The starting design is an 82-residue minibinder, two helices joined by a short loop, modelled against profilin from Pseudomonas. All structures and effects on binding described here come from computation, with no measurement behind them.

Target sequence: MTIHIKKLSDLTVTSRKNTAINFHADTFTQLLLSNGIKERNMETWQDYVERLTSSGKVTQAAIVGLDGTIWAQSPELNISSDEISQILAGFKDDSILLATGIHINGVEYMHRRSYENQIQFKYQETGVHIAKTTTCIIIGTYIAGMEPIDTQAAISRAQELLLKAGY

Starting binder: SIEELEREEEEEIERLIEDFQEGFRKAQRRLRRELAKYPNGGGLEEAKEEIMRESRRAFRKLLREAIEIIREEYREKIRRLQ

Backbone model:
């Protein structure tokens, strides 16, 4: 895409009568960025999470780096650093998870299934599905009335997409 | 004099170029910082580099147009002396 610069004043701060022509760096940057993002449909990590939770298949979600850093999370998830550490340890050795489960926002979920780079937990009609990539984990929850297999599919698709993008 | 106007023109253009280049360096740094917030991967890295190339093209065009405005103003001033 070529940016058309029809008016110098769109990208400068100047009075044409008696003042010097000035380059307005902030306006220039905003124009290039907004046009570039919009034309190429680029997404942030927060946009990923929002799209995941908007599908109706995941209630709350987060993307967390393997170092424990939260890259993005939905507003109500409220996962703590201790809870994140417990989850990450479970991908290395799940014997602890079989004995104690995990906590998310203080709610205890019991282990249900583990398979290559994915772990499922359940509490009554609610649950948590977690998938690991090479750089992060993807956490997705569901509540009563939702189908756990739909949540599993959504999280597995997110895992695949991130792995293909080099995460 | 004509010689004085020609000297003033070149001094004004030199100041313009310096100011524009400083502003563009700021713009490039900010643009890179904001683009780093988007996930990397296959096509997204090419998109970021394409945006950076577009910014350089846009800047060169803008600078050329700004210089031409100054040159046209001085051509008119010189014509009025003759």
């Amino acid at each position: 895409m070529t940016i058309h610069i029809k008016k110098l004043s769109d990208l400068t701060v100047t009075s044409r009568k008696n003042t010097a022509i000035n380059f307005h760096a902030d306006t220039f940057t905003q124009l290039l960025l907004s046009n570039g993002i919009k034309e190429r449909n680029m997404e942030t990590w927060q946009d990923y999470v929002e799209r995941l939770t908007s599908s109706g298949k995941v209630t709350q979600a987060a993307i967390v780096g393997l170092d424990g850093t939260i890259w993005a999370q939905s507003p109500e998830l409220n996962i703590s650093s201790d809870e994140i550490s417990q989850i990450l340890a479970g991908f290395k050795d799940d014997s602890i998870l079989l004995a104690t489960g995990i906590h998310i926002n203080g709610v205890e979920y019991m282990h249900r299934r583990s398979y290559e780079n994915q772990i499922q937990f359940k509490y009554q009609e609610t649950g948590v599905h977690i998938a690991k990539t090479t750089t992060c984990i993807i956490i997705g929850t569901y509540i009563a009335g939702m189908e756990p297999i739909d949540t599993q599919a959504a999280i597995s698709r997110a895992q695949e997409l991130l792995l293909k993008a080099g995460y | 004099s004509i010689e004085e106007l020609e000297r003033e023109e070149e001094e004004e253009i030199e100041r313009l170029i310096e100011d524009f280049q400083e502003g563009f360096r700021k713009a490039q740094r900010r643009l890179r910082r904001e683009l780093a917030k988007y996930p990397n991967g296959g096509g997204l890295e090419e998109a970021k580099e394409e945006i950076m190339r577009e910014s350089r093209r846009a800047f060169r065009k803008l600078l050329r147009e700004a210089i031409e405005i100054i040159r046209e103003e001085y051509r008119e001033k010189i014509r009025r002396l003759q």

The binder's first helix lays Phe20 against target Ile21, Asn22 and Phe23, Phe24 against target Phe28, and Leu31 against target Thr29, Leu32 and Leu33. In the binder's loop, Tyr38 and Pro39 cover the target's Met42 to Trp45 stretch. The second helix runs back alongside the first, its Glu50 and Glu54 pairing with target Arg40 and its Leu62 meeting target Leu8 and Leu11. Each candidate makes several swaps in the parent, the best binder so far.

What comes of Leu16→Trp + Glu34→Trp + Pro39→Val?

Predicted binding is greatly reduced. In the parent, Leu16 meets target Ile21, Glu34 meets target Leu33, and Pro39 nestles against target Thr44, Trp45 and Tyr167. The candidate cannot be placed reliably, so its contacts are unknown. Bulky tryptophans or the loss of proline's rigid ring could be responsible.

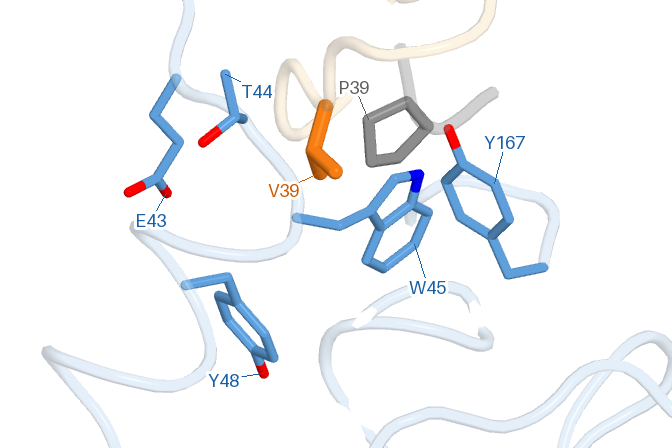
Pro39→Val, with the old side chain gray, the new one orange, and target residues including Thr44, Trp45 and Tyr167 blue. Only one of the repeated predictions is pictured each time, with dashes for its possible hydrogen bonds; only those that persist from model to model count as bonds in the text.

How does Ala36→Ile + Leu44→Gln fare?

It brings a large predicted gain and becomes the parent. Leu44 only grazes target Met42, whereas Gln44 lies against target Met42 and Glu43 and hydrogen-bonds to the latter's backbone. Ala36 has no lasting contact, but Ile36 bonds through its backbone to target Trp45. An amide suits exposed backbone, and together the swaps may secure both ends of the binder's turn.

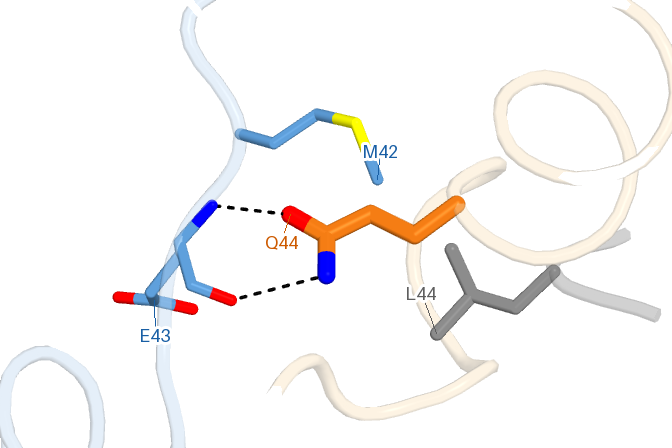
Leu44→Gln beside target Met42 and Glu43.

What happens with Arg30→Gln + Leu35→Phe + Glu54→Phe?

These swaps are predicted to improve binding, and all are carried forward. Gln30 replaces a salt bridge to target Asp26 with hydrogen bonds to target Asp26 and Thr29. Position 35 moves from target Leu33 to Ile37. Phe54 gives up a salt bridge to target Arg40, but removes a like charge near target Glu39 and reaches target Ile3 and Leu32, nonpolar partners that plausibly suit its ring.

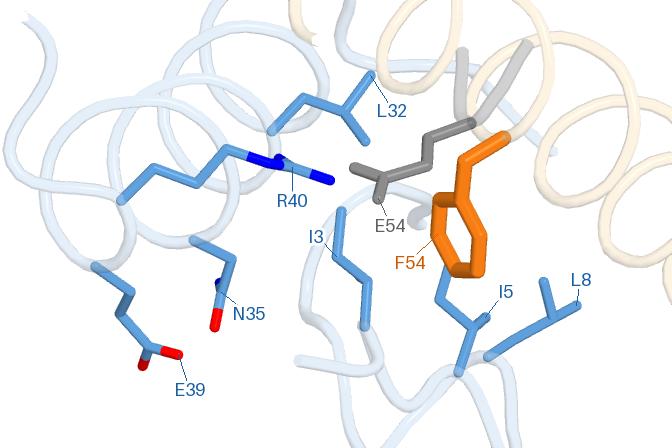
Glu54→Phe among target Ile3, Leu32, Glu39 and Arg40.

Where does Pro39→Phe + Glu65→Leu + Ala66→Trp lead?

It is predicted to destabilize the complex severely. The binder shifts, and Phe39 keeps none of proline's hold on target Thr44 and Trp45. Position 65 leaves target Leu8 for a patch around target Trp45 and Tyr167, while position 66 leaves target Ile21 for the area of target Thr44 and Tyr48. The new hydrophobic groups may encourage a different, poorer fit.

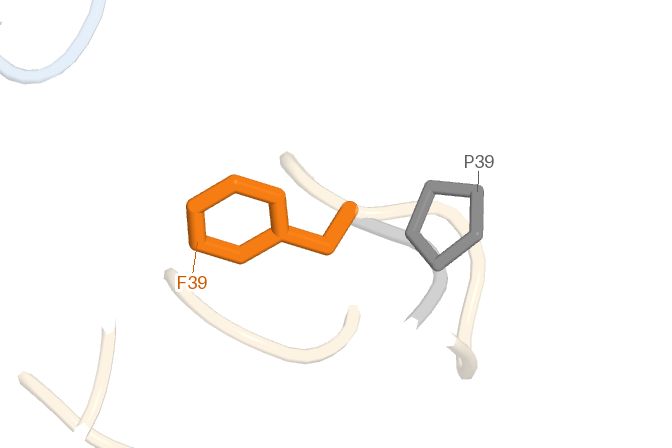
Pro39→Phe, with the old binder laid onto the new pose and no target residue near enough to draw.

What about Lys26→Asn + Gln44→Glu + Ser55→Leu + Ala58→Leu?

The predicted loss is large, and no dependable arrangement emerges. Asparagine cannot keep Lys26's salt bridge to target Asp26, and glutamate lacks the hydrogen-bond donor that Gln44 offers the backbone of target Glu43. Small Ser55 and Ala58 already touch target Phe28, so leucines might crowd it.

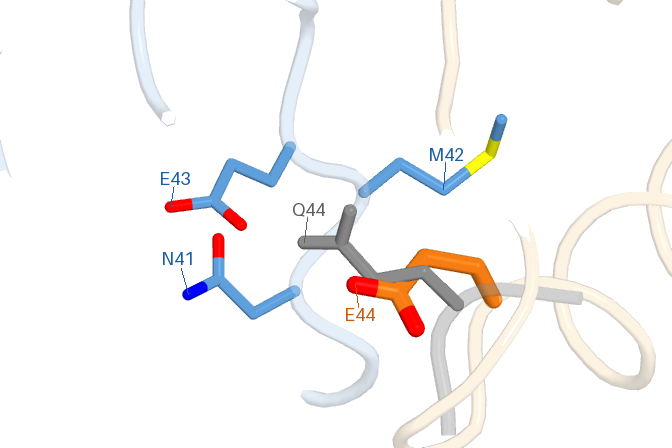
Gln44→Glu near target Asn41, Met42 and Glu43.

How does the complex respond to Phe20→Trp + Leu31→Ile?

Predicted binding is sharply reduced. Trp20 stays on target Ile21 through Phe23 and adds a hydrogen bond to the backbone there, but loses target Thr14. Ile31 keeps target Leu33 while losing target Thr29 and Leu32, perhaps because branching near the backbone fits poorly. Farther away, binder Gln44 lets go of target Glu43.

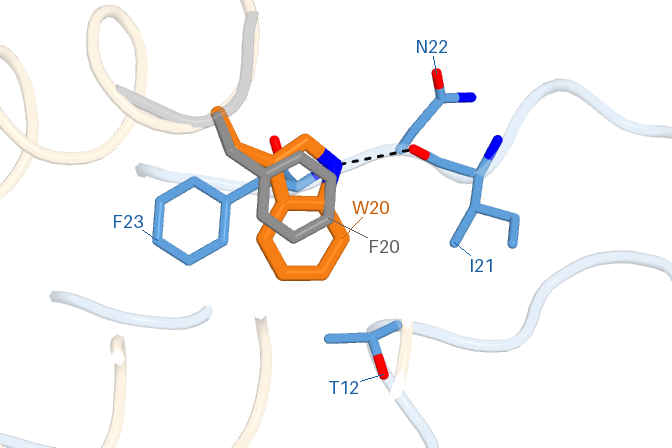
Phe20→Trp by target Ile21, Asn22 and Phe23, with the old binder laid onto the new pose.

What follows from Ala27→Thr + Gln30→Asn + Tyr38→Ile + Leu62→Phe?

This candidate is predicted to impair binding. Thr27 gains a hydrogen bond to the backbone of target Ala25 and also bonds to target Thr29, but the shorter Asn30 loses glutamine's bonds to target Asp26 and Thr29. Ile38 no longer reaches target Glu43, and Phe62 trades target Val13 for Leu11. The losses apparently outweigh the additions.

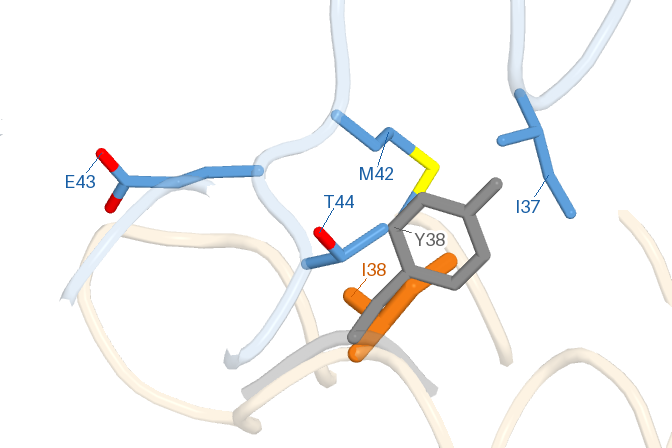
Tyr38→Ile against target Ile37, Met42, Glu43 and Thr44.

What is the effect of Phe20→Trp + Asn40→Lys + Gln44→Tyr + Phe54→Ile?

A large predicted loss results. Trp20 again bonds to the backbone of target Ile21, and Tyr44 preserves the bond to target Glu43, though with less packing. Lys40 loses the backbone hydrogen bond to target Tyr167, and Ile54 loses target Leu32. Binder Ile36 and Lys37 also release target Trp45, suggesting that the turn has loosened.

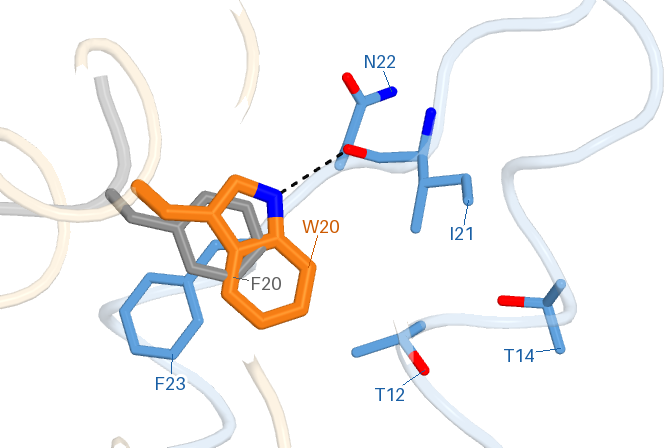
Phe20→Trp with target Thr14, Ile21, Asn22 and Phe23.

How does Phe24→Leu + Glu34→Val + Phe54→Tyr + Ala66→Asn turn out?

It is predicted to impair binding greatly, leaving the binder's placement uncertain. All the replaced residues have nonpolar partners: Phe24 has target Phe28, Glu34 target Leu33, Phe54 target Ile3 and Leu32, and Ala66 target Ile21. Shorter side chains may leave gaps, and a hydroxyl or amide may be costly to bury.

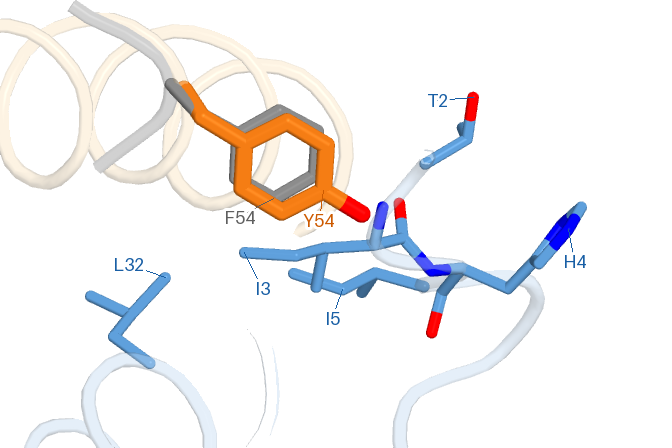
Phe54→Tyr near target Ile3, Ile5 and Leu32, with the candidate laid onto the parent's pose.

What does Phe24→Ile + Lys48→Arg do?

Predicted binding is much reduced. Ile24 still meets target Phe28, while Arg48 only brushes target Met42, where lysine rests more fully. Binder Glu73 loses its salt bridge to target Arg16, but binder Asn40 gains a hydrogen bond to target Ala165. These modest changes do not explain so large a loss.

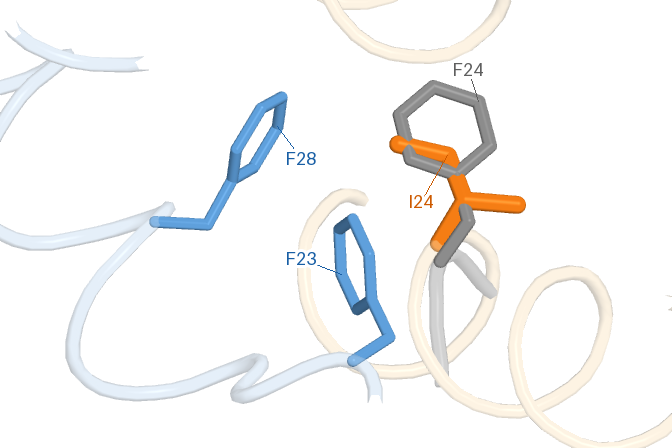
Phe24→Ile next to target Phe23 and Phe28.

What comes of Leu31→Met + Gly41→Ser + Leu62→Ile + Leu81→Ala?

The set is predicted to stabilize the complex and becomes the parent. Met31 retains target Leu32 and Leu33, though not Thr29. Ile62 keeps target Leu8 and Phe28 and exchanges target Ile5 and Val13 for Ser9 and Phe23, possibly fitting the aromatic patch more snugly. Ser41, like glycine, only skims the target, and position 81 has no lasting contact either way. No single swap can be credited.

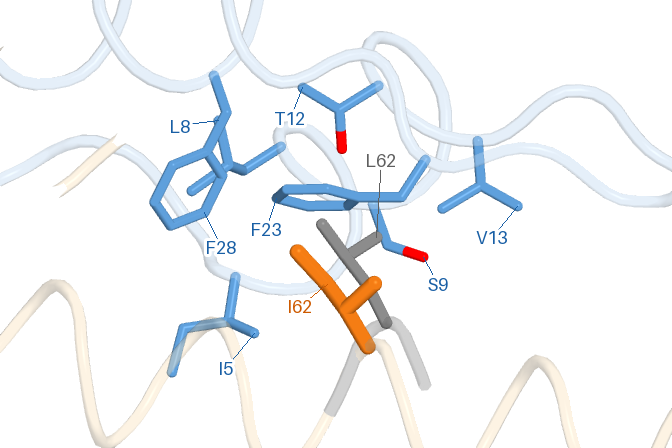
Leu62→Ile among target Leu8, Ser9, Phe23 and Phe28.

How does Glu12→Tyr + Phe20→Glu + Glu50→Gln compare?

It gives a large predicted loss. Glu20 abandons phenylalanine's site on target Val13, Ile21, Asn22 and Phe23, as might be expected of a charge facing a mostly nonpolar surface. Gln50 holds target Arg40 by a hydrogen bond instead of a salt bridge, and position 12 stays off the interface.

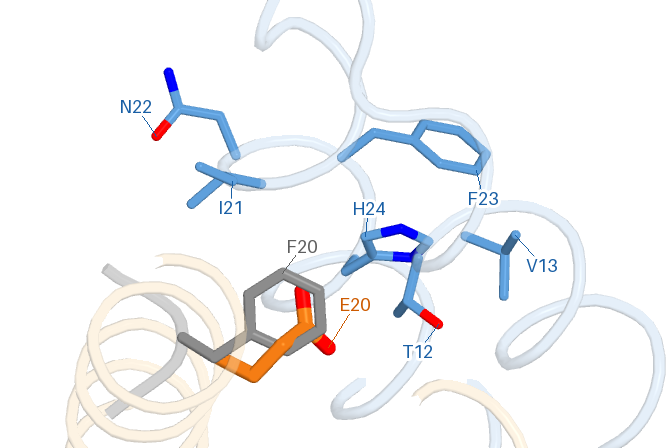
Phe20→Glu near target Thr12, Val13, Ile21 and Phe23.

What happens with Phe35→Asn + Ile36→Met + Pro39→Ile?

The swaps are predicted to destabilize the complex markedly. Small, polar Asn35 scarcely reaches target Leu33, phenylalanine's partner, while Met36 keeps the backbone bond to target Trp45. Ile39 leaves target Thr44, meets target Tyr48 and makes a backbone bond to target Glu43. Binder Tyr38 loses its contact with that glutamate and Gln44 its hydrogen bond, so the turn may be seated less well.

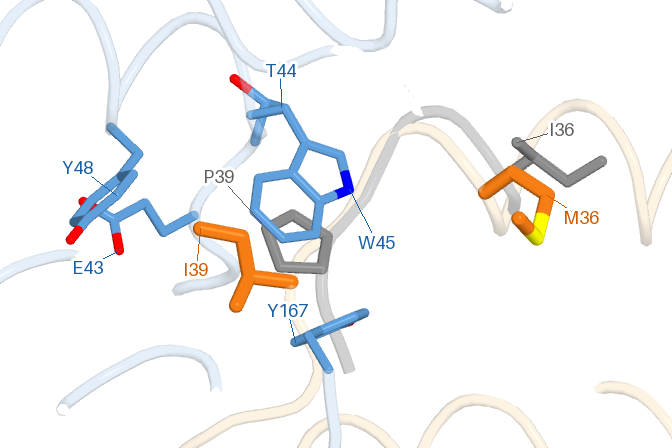
Pro39→Ile and Ile36→Met by target Glu43, Thr44, Trp45 and Tyr48.

Where does Phe20→Asp + Pro39→Met + Glu73→Gln lead?

Predicted binding is far lower, with no trustworthy picture of the complex. Aspartate puts a charge where Phe20 covers target Ile21 and Phe23, methionine removes proline's constraint beside target Trp45, and glutamine cannot keep Glu73's salt bridge to target Arg16. Any of these could contribute.

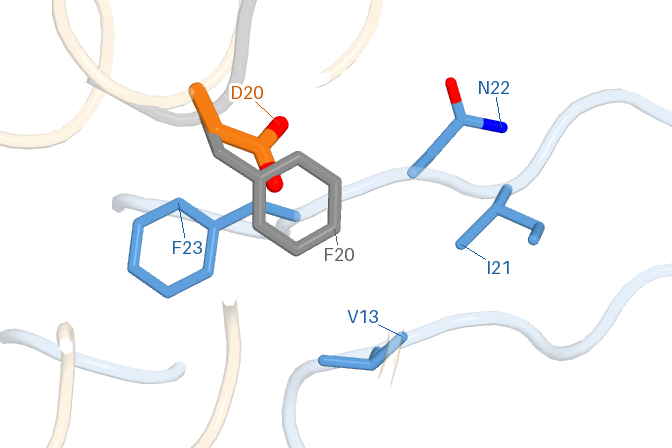
Phe20→Asp near target Val13, Ile21 and Phe23, with the candidate laid onto the parent's pose.

What about Leu16→Tyr + Ser55→Glu + Ile62→Tyr + Glu65→Val?

This combination is predicted to impair binding severely, and the binder sits differently. Tyr16 loses target Ile21, Glu55 loses target Leu32, and Val65 touches target Lys6 instead of hydrogen-bonding to target Ser9. Tyr62 leaves target Phe23 and Phe28 for a site including target Leu11 and Ile37. The larger side chains may not fit the original arrangement.

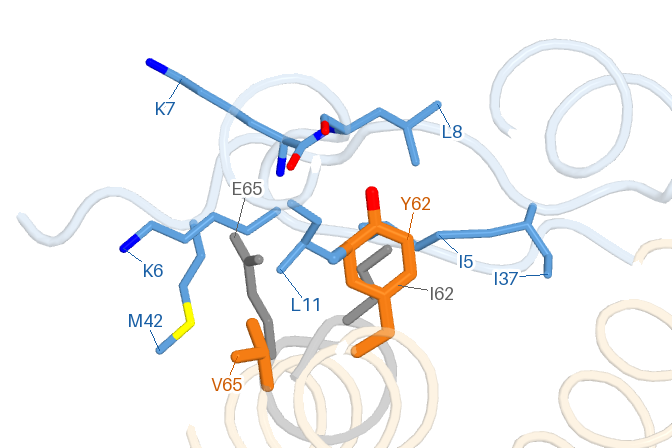
Ile62→Tyr and Glu65→Val near target Lys6, Leu8, Leu11 and Ile37, with the old binder laid onto the new pose.

How does Gly23→Trp + Pro39→Ile + Glu50→Leu + Glu65→Asn fare?

The predicted loss is large, and the binder finds no convincing position. Gly23 lies just at the edge of target Phe23 and Ala25, where tryptophan may lack room. The swaps also remove the proline beside target Trp45, the charge paired with target Arg40, and the glutamate bonded to target Ser9.

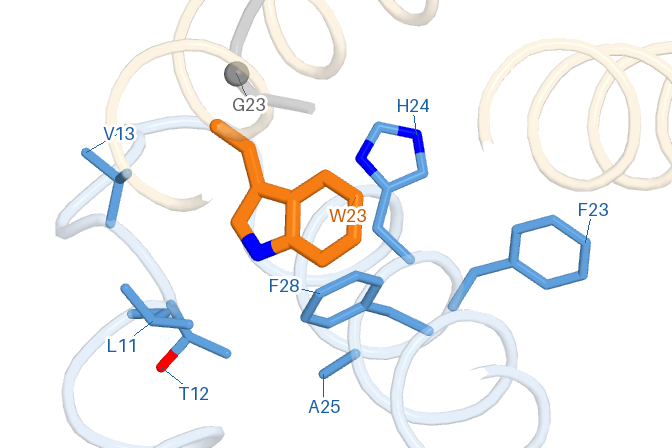
Gly23→Trp among target Phe23, His24, Ala25 and Phe28.

What follows from Ile36→Arg + Tyr38→Arg + Ala58→Leu?

Predicted binding is greatly reduced, although each position keeps its partners. Arg36 bonds through its backbone to target Trp45, Arg38 covers target Ile37 and Met42 through Thr44, and Leu58 meets target Ile5 and Phe28. Elsewhere, binder Ala27, Phe35 and Phe54 lose their respective links to target Thr29, Leu33 and Ile5. Crowding or added charge may be involved, but the contacts do not settle it.

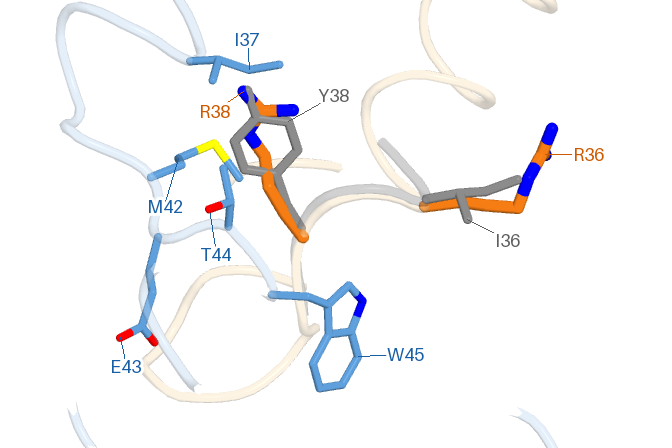
Tyr38→Arg and Ile36→Arg beside target Ile37, Met42, Thr44 and Trp45.

What does Met31→Ile + Ser41→Gly + Gln44→Asn + Ala47→Gly do?

It is predicted to destabilize the complex strongly, and its contacts cannot be assigned. Isoleucine may fit target Leu32 and Leu33 less well than methionine, and asparagine may fall short of target Glu43. Gly47 loses the methyl that touches target Met42, and both glycines could make the binder floppier around the turn.

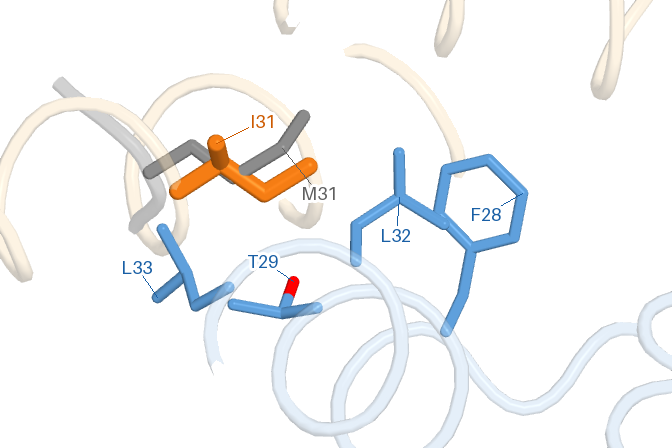
Met31→Ile near target Thr29, Leu32 and Leu33, with the candidate laid onto the parent's pose.

Which design is best overall?

It carries Arg30→Gln + Leu31→Met + Leu35→Phe + Ala36→Ile + Gly41→Ser + Leu44→Gln + Glu54→Phe + Leu62→Ile + Leu81→Ala. Its predicted binding is greatly improved over the start, and its interface is modelled with confidence.

Final binder: SIEELEREEEEEIERLIEDFQEGFRKAQRQMRREFIKYPNSGGQEEAKEEIMRFSRRAFRKILREAIEIIREEYREKIRRAQ

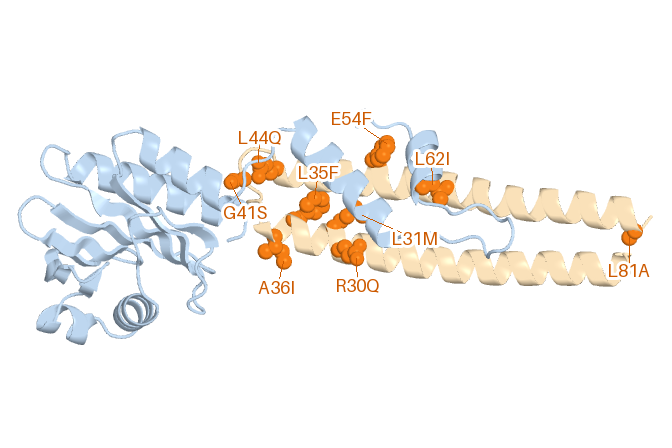
The whole final complex, with the target pale blue, the binder pale orange, and side chains that differ from the start as orange spheres.

What does this target want from a binder?

The predictions favor closely fitted nonpolar side chains along both helices. That means phenylalanine at binder positions 20 and 24 for target Ile21, Phe23 and Phe28, methionine or leucine at 31 and phenylalanine at 35 for the target's Leu32 and Leu33 patch, phenylalanine at 54 for target Ile3 and Leu32, and isoleucine at 62 for target Leu8, Phe23 and Phe28. Small residues are favored at binder positions 23, 27, 55 and 58, close to the target's aromatic rings.

Around the turn, they favor binder Tyr38 and Pro39, backbone hydrogen bonds to target Trp45 and Tyr167, and binder Gln44 reaching the backbone of target Glu43. Polar links complete the interface: binder Lys26 and Gln30 to target Asp26, binder Glu50 to target Arg40, and binder Glu73 to target Arg16.

In the binder, the predictions argue against replacing Pro39, an acid or tryptophan at 20, an aliphatic residue at 24, isoleucine at 31, leucine at 58 and an aromatic ring at 62. Every candidate combines swaps, so these preferences are inferences, firmest where different combinations agree, as at Phe20 and Pro39.